Biochemist: The target is the DNA recombination and repair protein Rad51-like C-terminal domain-containing protein, with this sequence: MLDLESGPVHVSVEEGIGGTSLCLSLAVDVLKSNFRVVWLGRNTLHPQRTQEIFSGLNGSQLDRFFFMEFTTNLLARVNALNPLIKRLDETDLIVIDDWCPSSGRATADDLKAVRNLISTTNNTRLILTSKAYESPSADEYKWKSRGSQISGLRQVWLLREEGIRNYRKLIDGEQQTRLRLSESGFSIV

The starting design is an 88-residue minibinder: MSEKYSVTIFVFIDKKGVDVDVVINEGSKASEEQAEEMKEKLLEELKKERGKIEDDYNKVVEVEAESEEEFEEITKNALELFPLRRKR

The predicted pose of the binder on its target:
């Protein structure tokens, strides 16, 4: 679905189309392989939606999913999870869902948290999401990424597919993938 | 300062052995001494149980207590937060 092996990834997500569901779907693949997922979320996960997407996992696999809500203090939560983060390796996944506020720019502490995380992991797969925003100028591009605030991230886009409900475009450089959102999460069309 | 005693407990059991950490959450009334006591007690208890565990074990638990007495009771019974799978 999305290459997480070629370095840390930032996904710019059009508002309201399922950035969290994409990350949960990617987490399922990792957990089904019996690897660990550490999830730092700005908000609490929706219980029913999460249960639907995770429905194929057994108890042992679910025990490898670690969720921590950061709300407004990402740096403090990254620091608090250091004992767990230091044990992760290249088979594991770290998710920071909605790492940057939807208004304004990331704070110095937010940037420090992400940079510290990138520099201290043992090549652990890393995905960050934030909301895409419309260009203030109507010059060339409709959408802009908040991921440009951090160097070394591969920029990926999750956007609506016009005219087809529950379909999305995942854009990773020259590669475009059509995804479908269902009760069980995202799948390749 | 929070009115609660709040910590995050990390337990890892694998081929290298048993590892426990107790981290004081932001704004928590819990002291370093209280966190260290919980860590040492839990580590001692888990080492006694290690030979009964077949698979690797990883668990992270957040704990909140409204009083020092409640926190001390959780510390006394901390092993109950970590249900261990027995060998088959």
């Amino acid at each position: 679905m999305l290459d997480l092996e070629s370095g840390p990834v930032h996904v710019s997500v059009e508002e309201g189309i399922g950035g969290t569901s994409l990350c949960l779907s990617l987490a399922v693949d990792v957990l089904k392989s019996n690897f660990r997922v550490v999830w730092l979320g700005r908000n609490t996960l929706h219980p029913q939606r999460t249960q639907e997407i995770f429905s194929g996992l057994n108890g042992s696999q679910l025990d490898r999913f670690f969720f921590m809500e950061f709300t407004t203090n990402l740096l403090a939560r990254v620091n608090a999870l250091n004992p767990l983060i230091k044990r992760l390796d290249e088979t594991d996944l770290i998710v920071i869902d909605d790492w940057c506020p939807s208004s304004g720019r990331a704070t110095a502490d937010d940037l420090k948290a992400v940079r510290n995380l990138i520099s201290t992991t043992n090549n652990t797969r890393l995905i960050l999401t934030s909301k895409a925003y419309e260009s203030p100028s109507a010059d060339e591009y409709k959408w802009k990424s908040r991921g440009s605030q951090i160097s070394g991230l591969r920029q990926v886009w999750l956007l609506r597919e016009e005219g087809i409900r529950n379909y999305r475009k995942l854009i990773d450089g020259e590669q475009q993938t059509r995804l479908r959102l269902s009760e069980s999460g995202f799948s390749i069309v | 300062m929070s009115e609660k005693y709040s910590v995050t407990i990390f337990v890892f059991i694998d081929k290298k052995g048993v590892d426990v950490d107790v981290v004081i959450n932001e704004g928590s009334k819990a002291s370093e001494e209280q966190a260290e006591e919980m860590k040492e007690k839990l580590l001692e208890e888990l080492k006694k149980e290690r030979g009964k565990i077949e698979d690797d074990y990883n668990k992270v638990v957040e704990v909140e207590a409204e009083s020092e007495e409640e926190f001390e009771e959780i510390t006394k019974n901390a092993l109950e937060l970590f249900p261990l799978r027995r060998k088959r």

How does it sit on the target?

Structural biologist: The predictions give it no reliable placement, so I cannot assign it any contacts. Every structure and binding effect here is computed rather than measured. Each round compares one change with the parent sequence, meaning the best design so far.

Biochemist: Does the F12K variant bind the target more tightly than the parent sequence does?

Structural biologist: No, it is predicted to bind less tightly. An aromatic ring on the binder's first strand gives way to a flexible, positively charged chain. Neither version has a dependable pose, so contacts cannot explain the loss. F12 stays.

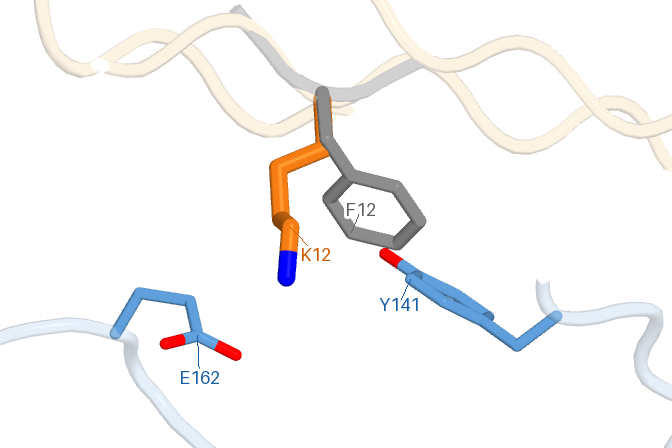
F12K near target Y141 and E162, with the old binder laid onto the new pose, the old side chain in gray, the new one in orange and target residues in blue. These views use one predicted model apiece and draw its polar contacts as dashes; the discussion ignores those that don't recur across predictions.

Biochemist: Should I expect F10Y to leave binding intact, or alter it?

Structural biologist: Expect it to alter binding for the worse. Tyrosine adds a hydroxyl to the tip of this first-strand ring. The binder's placement remains uncertain, leaving no structural explanation, and the change is dropped.

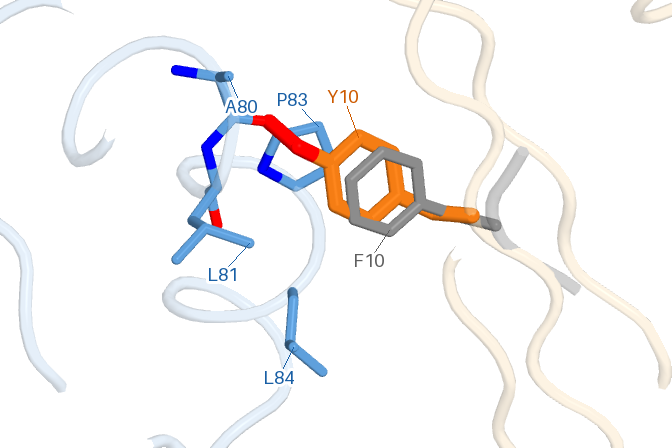
F10Y with target A80, L81, P83 and L84.

Biochemist: How would you rate E26Q as a modification?

Structural biologist: Most likely harmful to predicted binding. It removes a negative charge from a binder loop while keeping roughly the same shape. With neither version convincingly docked, I cannot tie that charge to a partner. E26 stays.

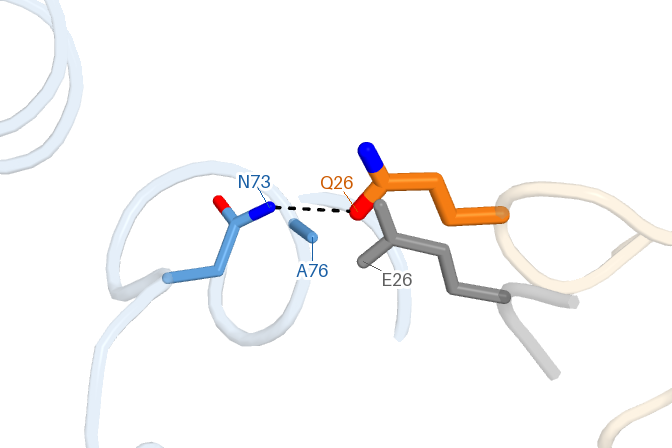
E26Q with target N73 and A76.

Biochemist: What does F10H do to the strength of the complex?

Structural biologist: It strengthens the modelled complex greatly, and the binder now takes a well-defined position. From the first strand, H10 makes a hydrogen bond to the backbone of target A80 and rests against target L81, P83 and L84, all in a helix.

My inference is that histidine offers a flat ring for packing together with a polar nitrogen at the right distance from that backbone. Phenylalanine has no such group, and tyrosine holds its hydroxyl much farther out. F10H joins the parent sequence.

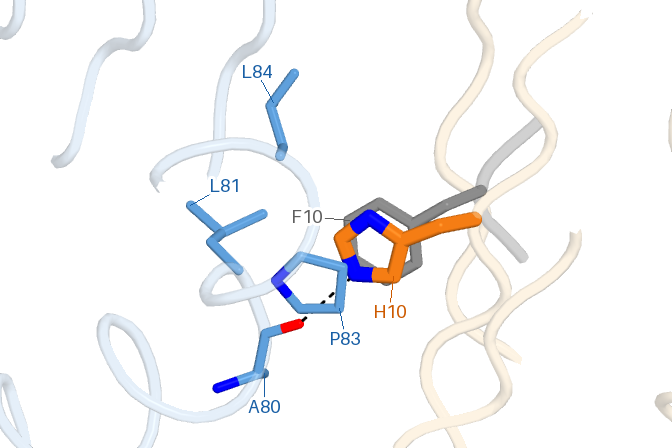
F10H with target A80, L81, P83 and L84.

Biochemist: What is the impact of K87R on binding strength?

Structural biologist: Predicted binding strength is essentially unaffected. Neither lysine nor arginine at this binder loop position keeps a lasting contact with the target. A salt bridge between binder R85 and target D63 disappears, apparently at little cost. The binder keeps K87.

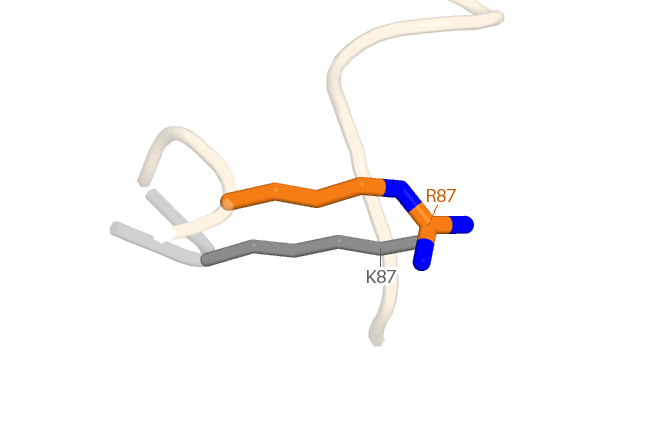
K87R on the binder, with no target residue close enough to draw.

Biochemist: Does the N25D variant bind more tightly than the parent sequence?

Structural biologist: No, about as tightly, according to the prediction. This binder loop residue only grazes target A80, whether as an amide or an acid, so the added charge seems to have little to act on. N25 stays.

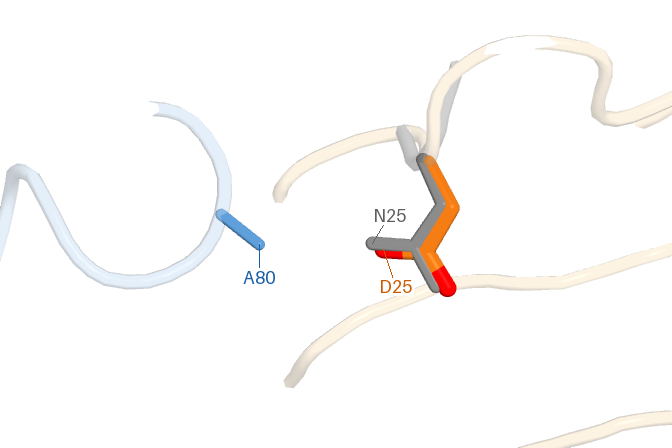
N25D with target A80.

Biochemist: Should I expect D19E to preserve binding, or shift it?

Structural biologist: Expect binding to stay intact. D19, on the binder's second strand, forms a salt bridge with target R87, and glutamate does the same. The long, flexible arginine can probably accommodate either length of acid. With nothing gained, D19 stays.

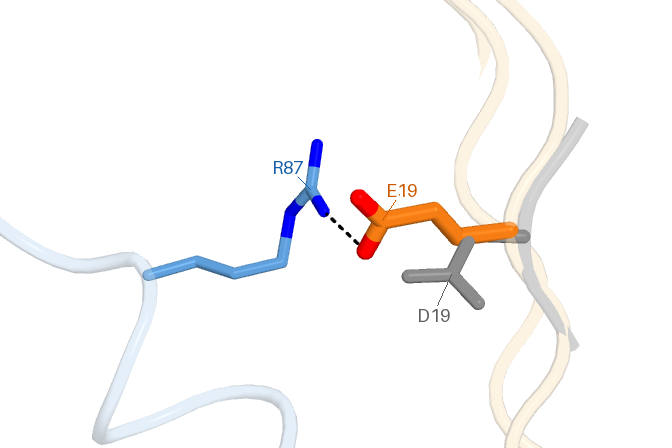
D19E with target R87.

Biochemist: Rate V23N for its effect on binding.

Structural biologist: Very harmful, the predictions suggest. V23, on the binder's second strand, lies against target A80 and P83, whereas with asparagine the binder no longer has a credible placement. Those target side chains are nonpolar, so an amide would plausibly give up water there without finding good replacement hydrogen bonds. V23 stays.

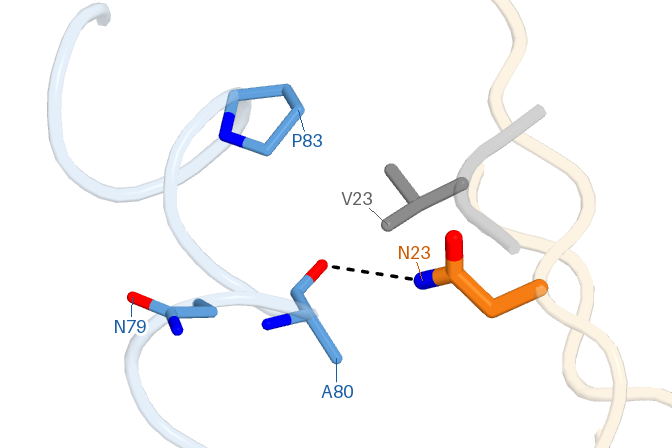
V23N with target N79, A80 and P83.

Biochemist: What does D21Y do to the strength of the complex?

Structural biologist: It weakens the predicted complex severely. D21, also on the binder's second strand, sits against target P83. Tyrosine instead meets target F66, M68, A80 and L81 in a shifted pose. Binder T8 loses its packing against target A80, and binder R85 its salt bridge with target D63.

The ring may be too bulky for the original arrangement. New hydrophobic contacts need not help if the rest of the binder must move to make them. D21 stays.

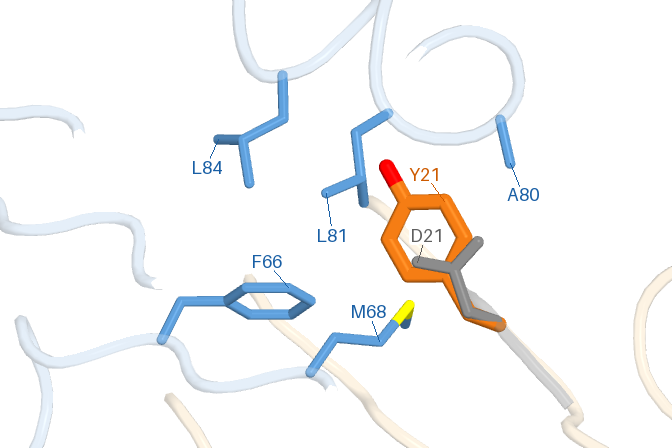
D21Y with target F66, M68, A80, L81 and L84, the old binder laid onto the new pose.

Biochemist: Identify the impact of K59G on binding strength.

Structural biologist: Computed binding strength increases. This position on the binder's third strand only brushes target F66 before and after, so its own contacts do not explain the gain. Nearby, binder D56 acquires a salt bridge with target R64, and binder N58 a hydrogen bond to target R36.

Glycine may let the strand adjust, or removing a positive charge may ease the approach to those arginines. K59G is carried forward alongside F10H.

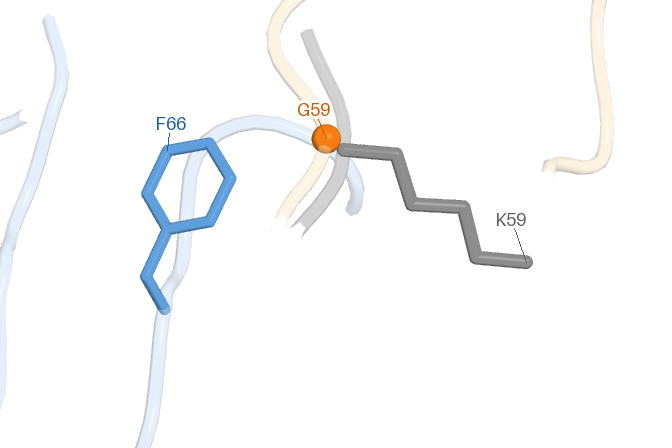
K59G with target F66.

Biochemist: Does the V60E variant hold the target more tightly than this parent sequence?

Structural biologist: No, it is predicted to hold far less tightly. V60, on the binder's third strand, nestles against target F66 and L84. With glutamate there, the binder cannot be placed with any assurance. The likely reason is the cost of burying a charge against hydrophobic side chains. V60 stays.

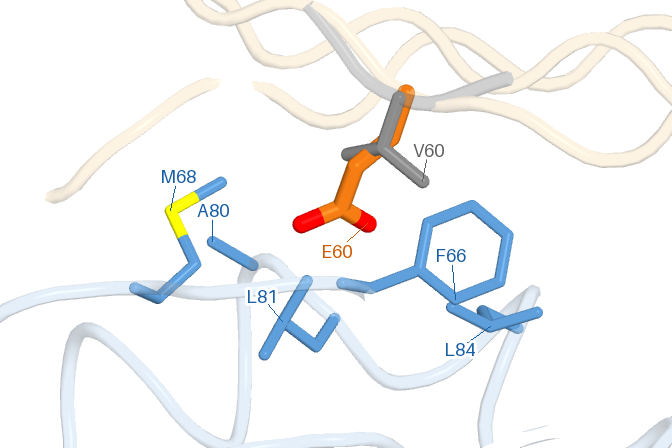
V60E with target F66, M68, A80, L81 and L84, the variant laid onto the earlier design's pose.

Biochemist: Should I expect N58W to leave binding as it is, or alter it?

Structural biologist: Expect it to alter binding for the better. N58, on the binder's third strand, hydrogen-bonds to target R36 and touches target F66. Tryptophan gives up that bond but spreads across target R36, F66, L84, R87 and L88. Its broad ring probably suits both the hydrophobic residues and the long arginine side chains.

Elsewhere, binder H10 gains a hydrogen bond to the backbone of target L84. Target R87 gains a salt bridge from binder D14 and packing from binder K16, while the bridge from binder D56 to target R64 is lost. N58W joins the parent sequence.

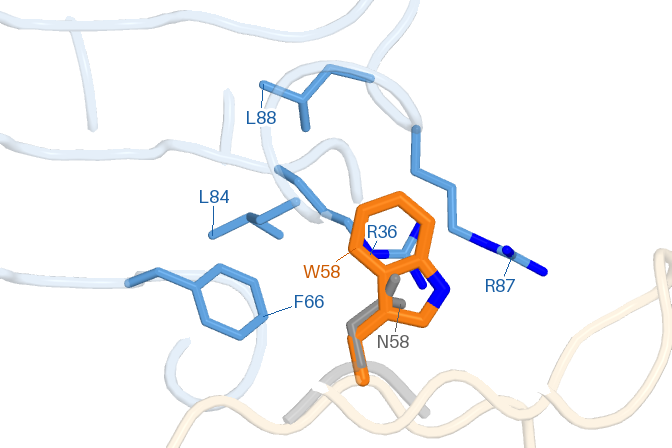
N58W with target R36, F66, L84, R87 and L88.

Biochemist: How do you rate E26Y?

Structural biologist: Most likely neutral for predicted binding. In its binder loop, E26 hydrogen-bonds to target N73 and leans on target A76. Tyrosine keeps only the A76 contact. Either the bond contributes little here or the ring compensates for it. E26 stays.

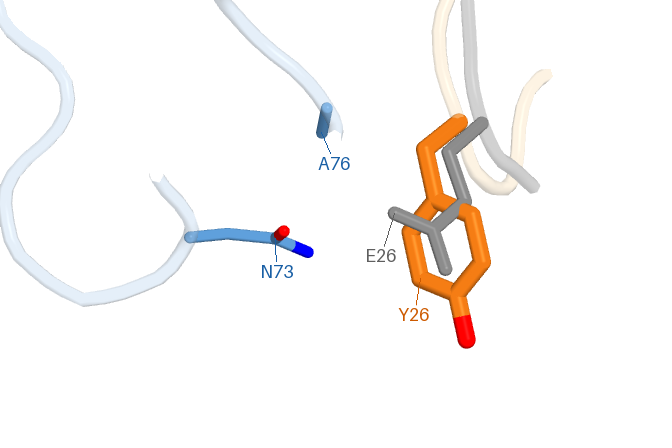
E26Y with target N73 and A76.

Biochemist: What does F12I do to the strength of the complex?

Structural biologist: It greatly weakens the modelled complex. On the binder's first strand, F12 covers target P83, L84 and R87, while isoleucine reaches only R87. Binder H10 also loses its bond to the backbone of target L84, and binder K16 and W58 come away from target R87. The bridge from binder D56 to target R64 returns, but does not make up the difference.

Since lysine also fares worse here, I infer that the position needs the ring's size and flat shape, beyond simple hydrophobicity. F12 stays.

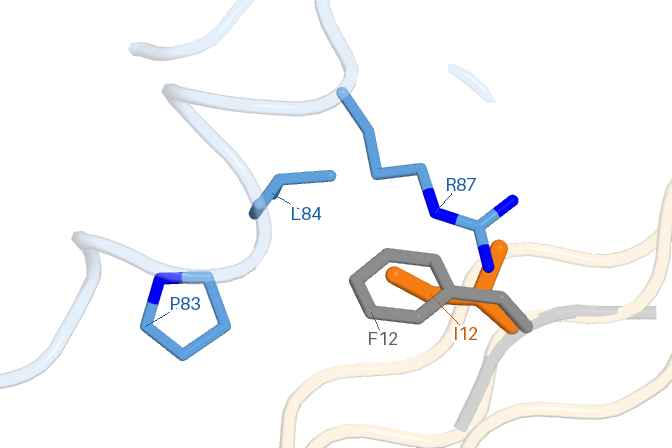
F12I with target P83, L84 and R87.

Biochemist: What impact does V60I have on binding strength?

Structural biologist: Computed binding strength is about the same. Isoleucine meets target F66 and L84 from the binder's third strand, just as valine does. Taken with the glutamate result, this suggests that the site tolerates a little extra bulk provided it is nonpolar. V60 stays.

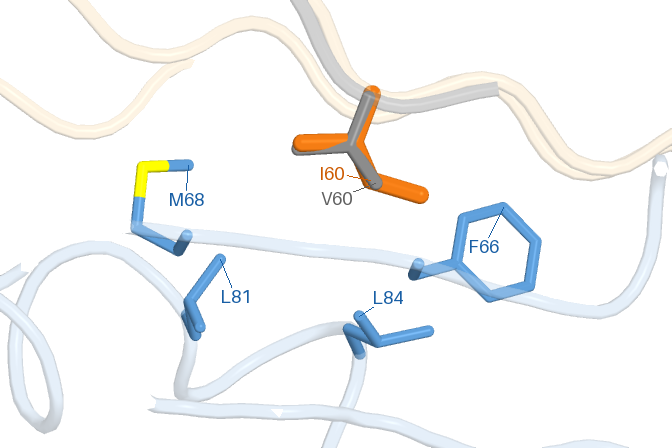
V60I with target F66, M68, L81 and L84.

Biochemist: Does the D56E variant bind more tightly than the parent sequence?

Structural biologist: No, it is predicted to bind about as tightly. D56, in a binder loop, hardly reaches target R36, and the longer glutamate forms a salt bridge with it. The attraction may be offset by the cost of shedding water and restraining a flexible chain. D56 stays.

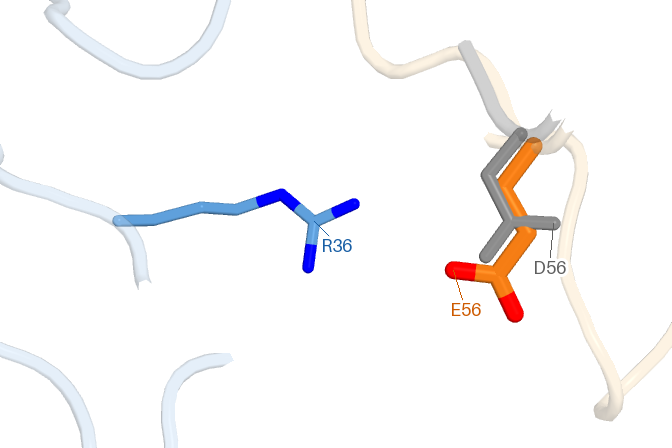
D56E with target R36.

Biochemist: Should I expect D14E to leave binding intact, or shift it?

Structural biologist: Expect it to leave binding intact. Either acid in this binder loop pairs with target R87. Binder D56 gains salt bridges with target R36 and R64, while binder H10 loses its bond to the backbone of target L84 and binder K16 its packing against target R87. These differences may roughly cancel. D14 stays.

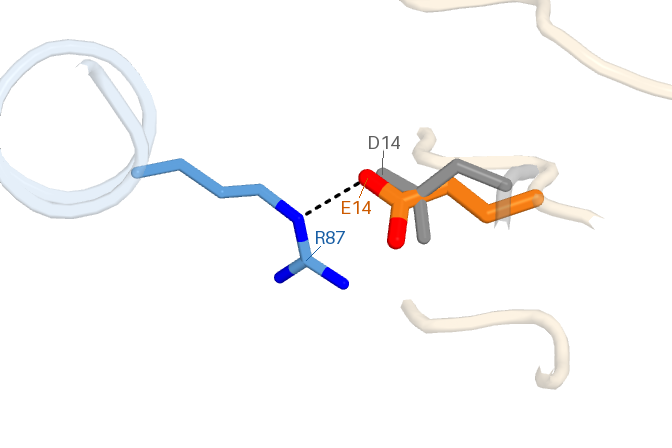
D14E with target R87.

Biochemist: Rate A30V as a modification.

Structural biologist: Most likely neutral, going by the predictions. Neither alanine nor valine in this binder loop engages the target consistently, so the extra nonpolar surface presumably has nothing to cover. A30 stays.

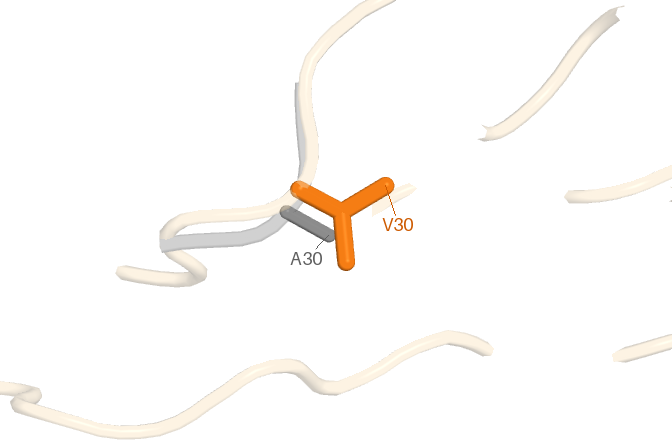
A30V on the binder, with no target residue close enough to draw.

Biochemist: Which design comes out best overall?

Structural biologist: The one carrying F10H+N58W+K59G: MSEKYSVTIHVFIDKKGVDVDVVINEGSKASEEQAEEMKEKLLEELKKERGKIEDDYWGVVEVEAESEEEFEEITKNALELFPLRRKR

It is predicted to bind far better than the starting design, with a confidently modelled interface.

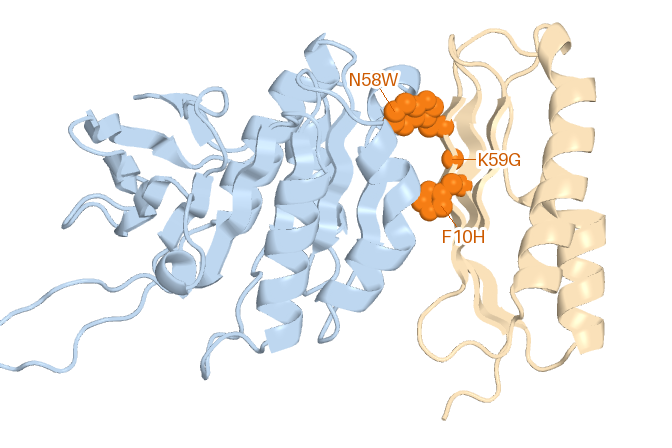
The whole final complex, with the target in pale blue, the binder in pale orange and the side chains that differ from the start as orange spheres.

Biochemist: What does this target want from a binder?

Structural biologist: The predictions favor binder strands that cover the target's helical surface from A80 to R87, along with nearby F66. Binder position 10 does best with histidine, whose ring both packs and hydrogen-bonds to the target backbone. Phenylalanine at 12 and tryptophan at 58 supply broad aromatic surfaces. Compact nonpolar side chains suit 23 and 60, with valine at the former and valine or isoleucine at the latter. Glycine is preferred to lysine at 59, probably for indirect reasons.

Around that core, binder D14 and D19 pair with target R87, and glutamate serves about equally well at either position. Binder E62 pairs with target R77, though no round tests it, and binder E26 reaches target N73.

The predictions argue against polar or charged side chains at binder positions 23 and 60, against losing the ring at 12, against phenylalanine or tyrosine at 10, and against a bulky ring at 21. They offer little reward for an extra salt bridge at the rim, or for changes to loop residues that scarcely meet the target.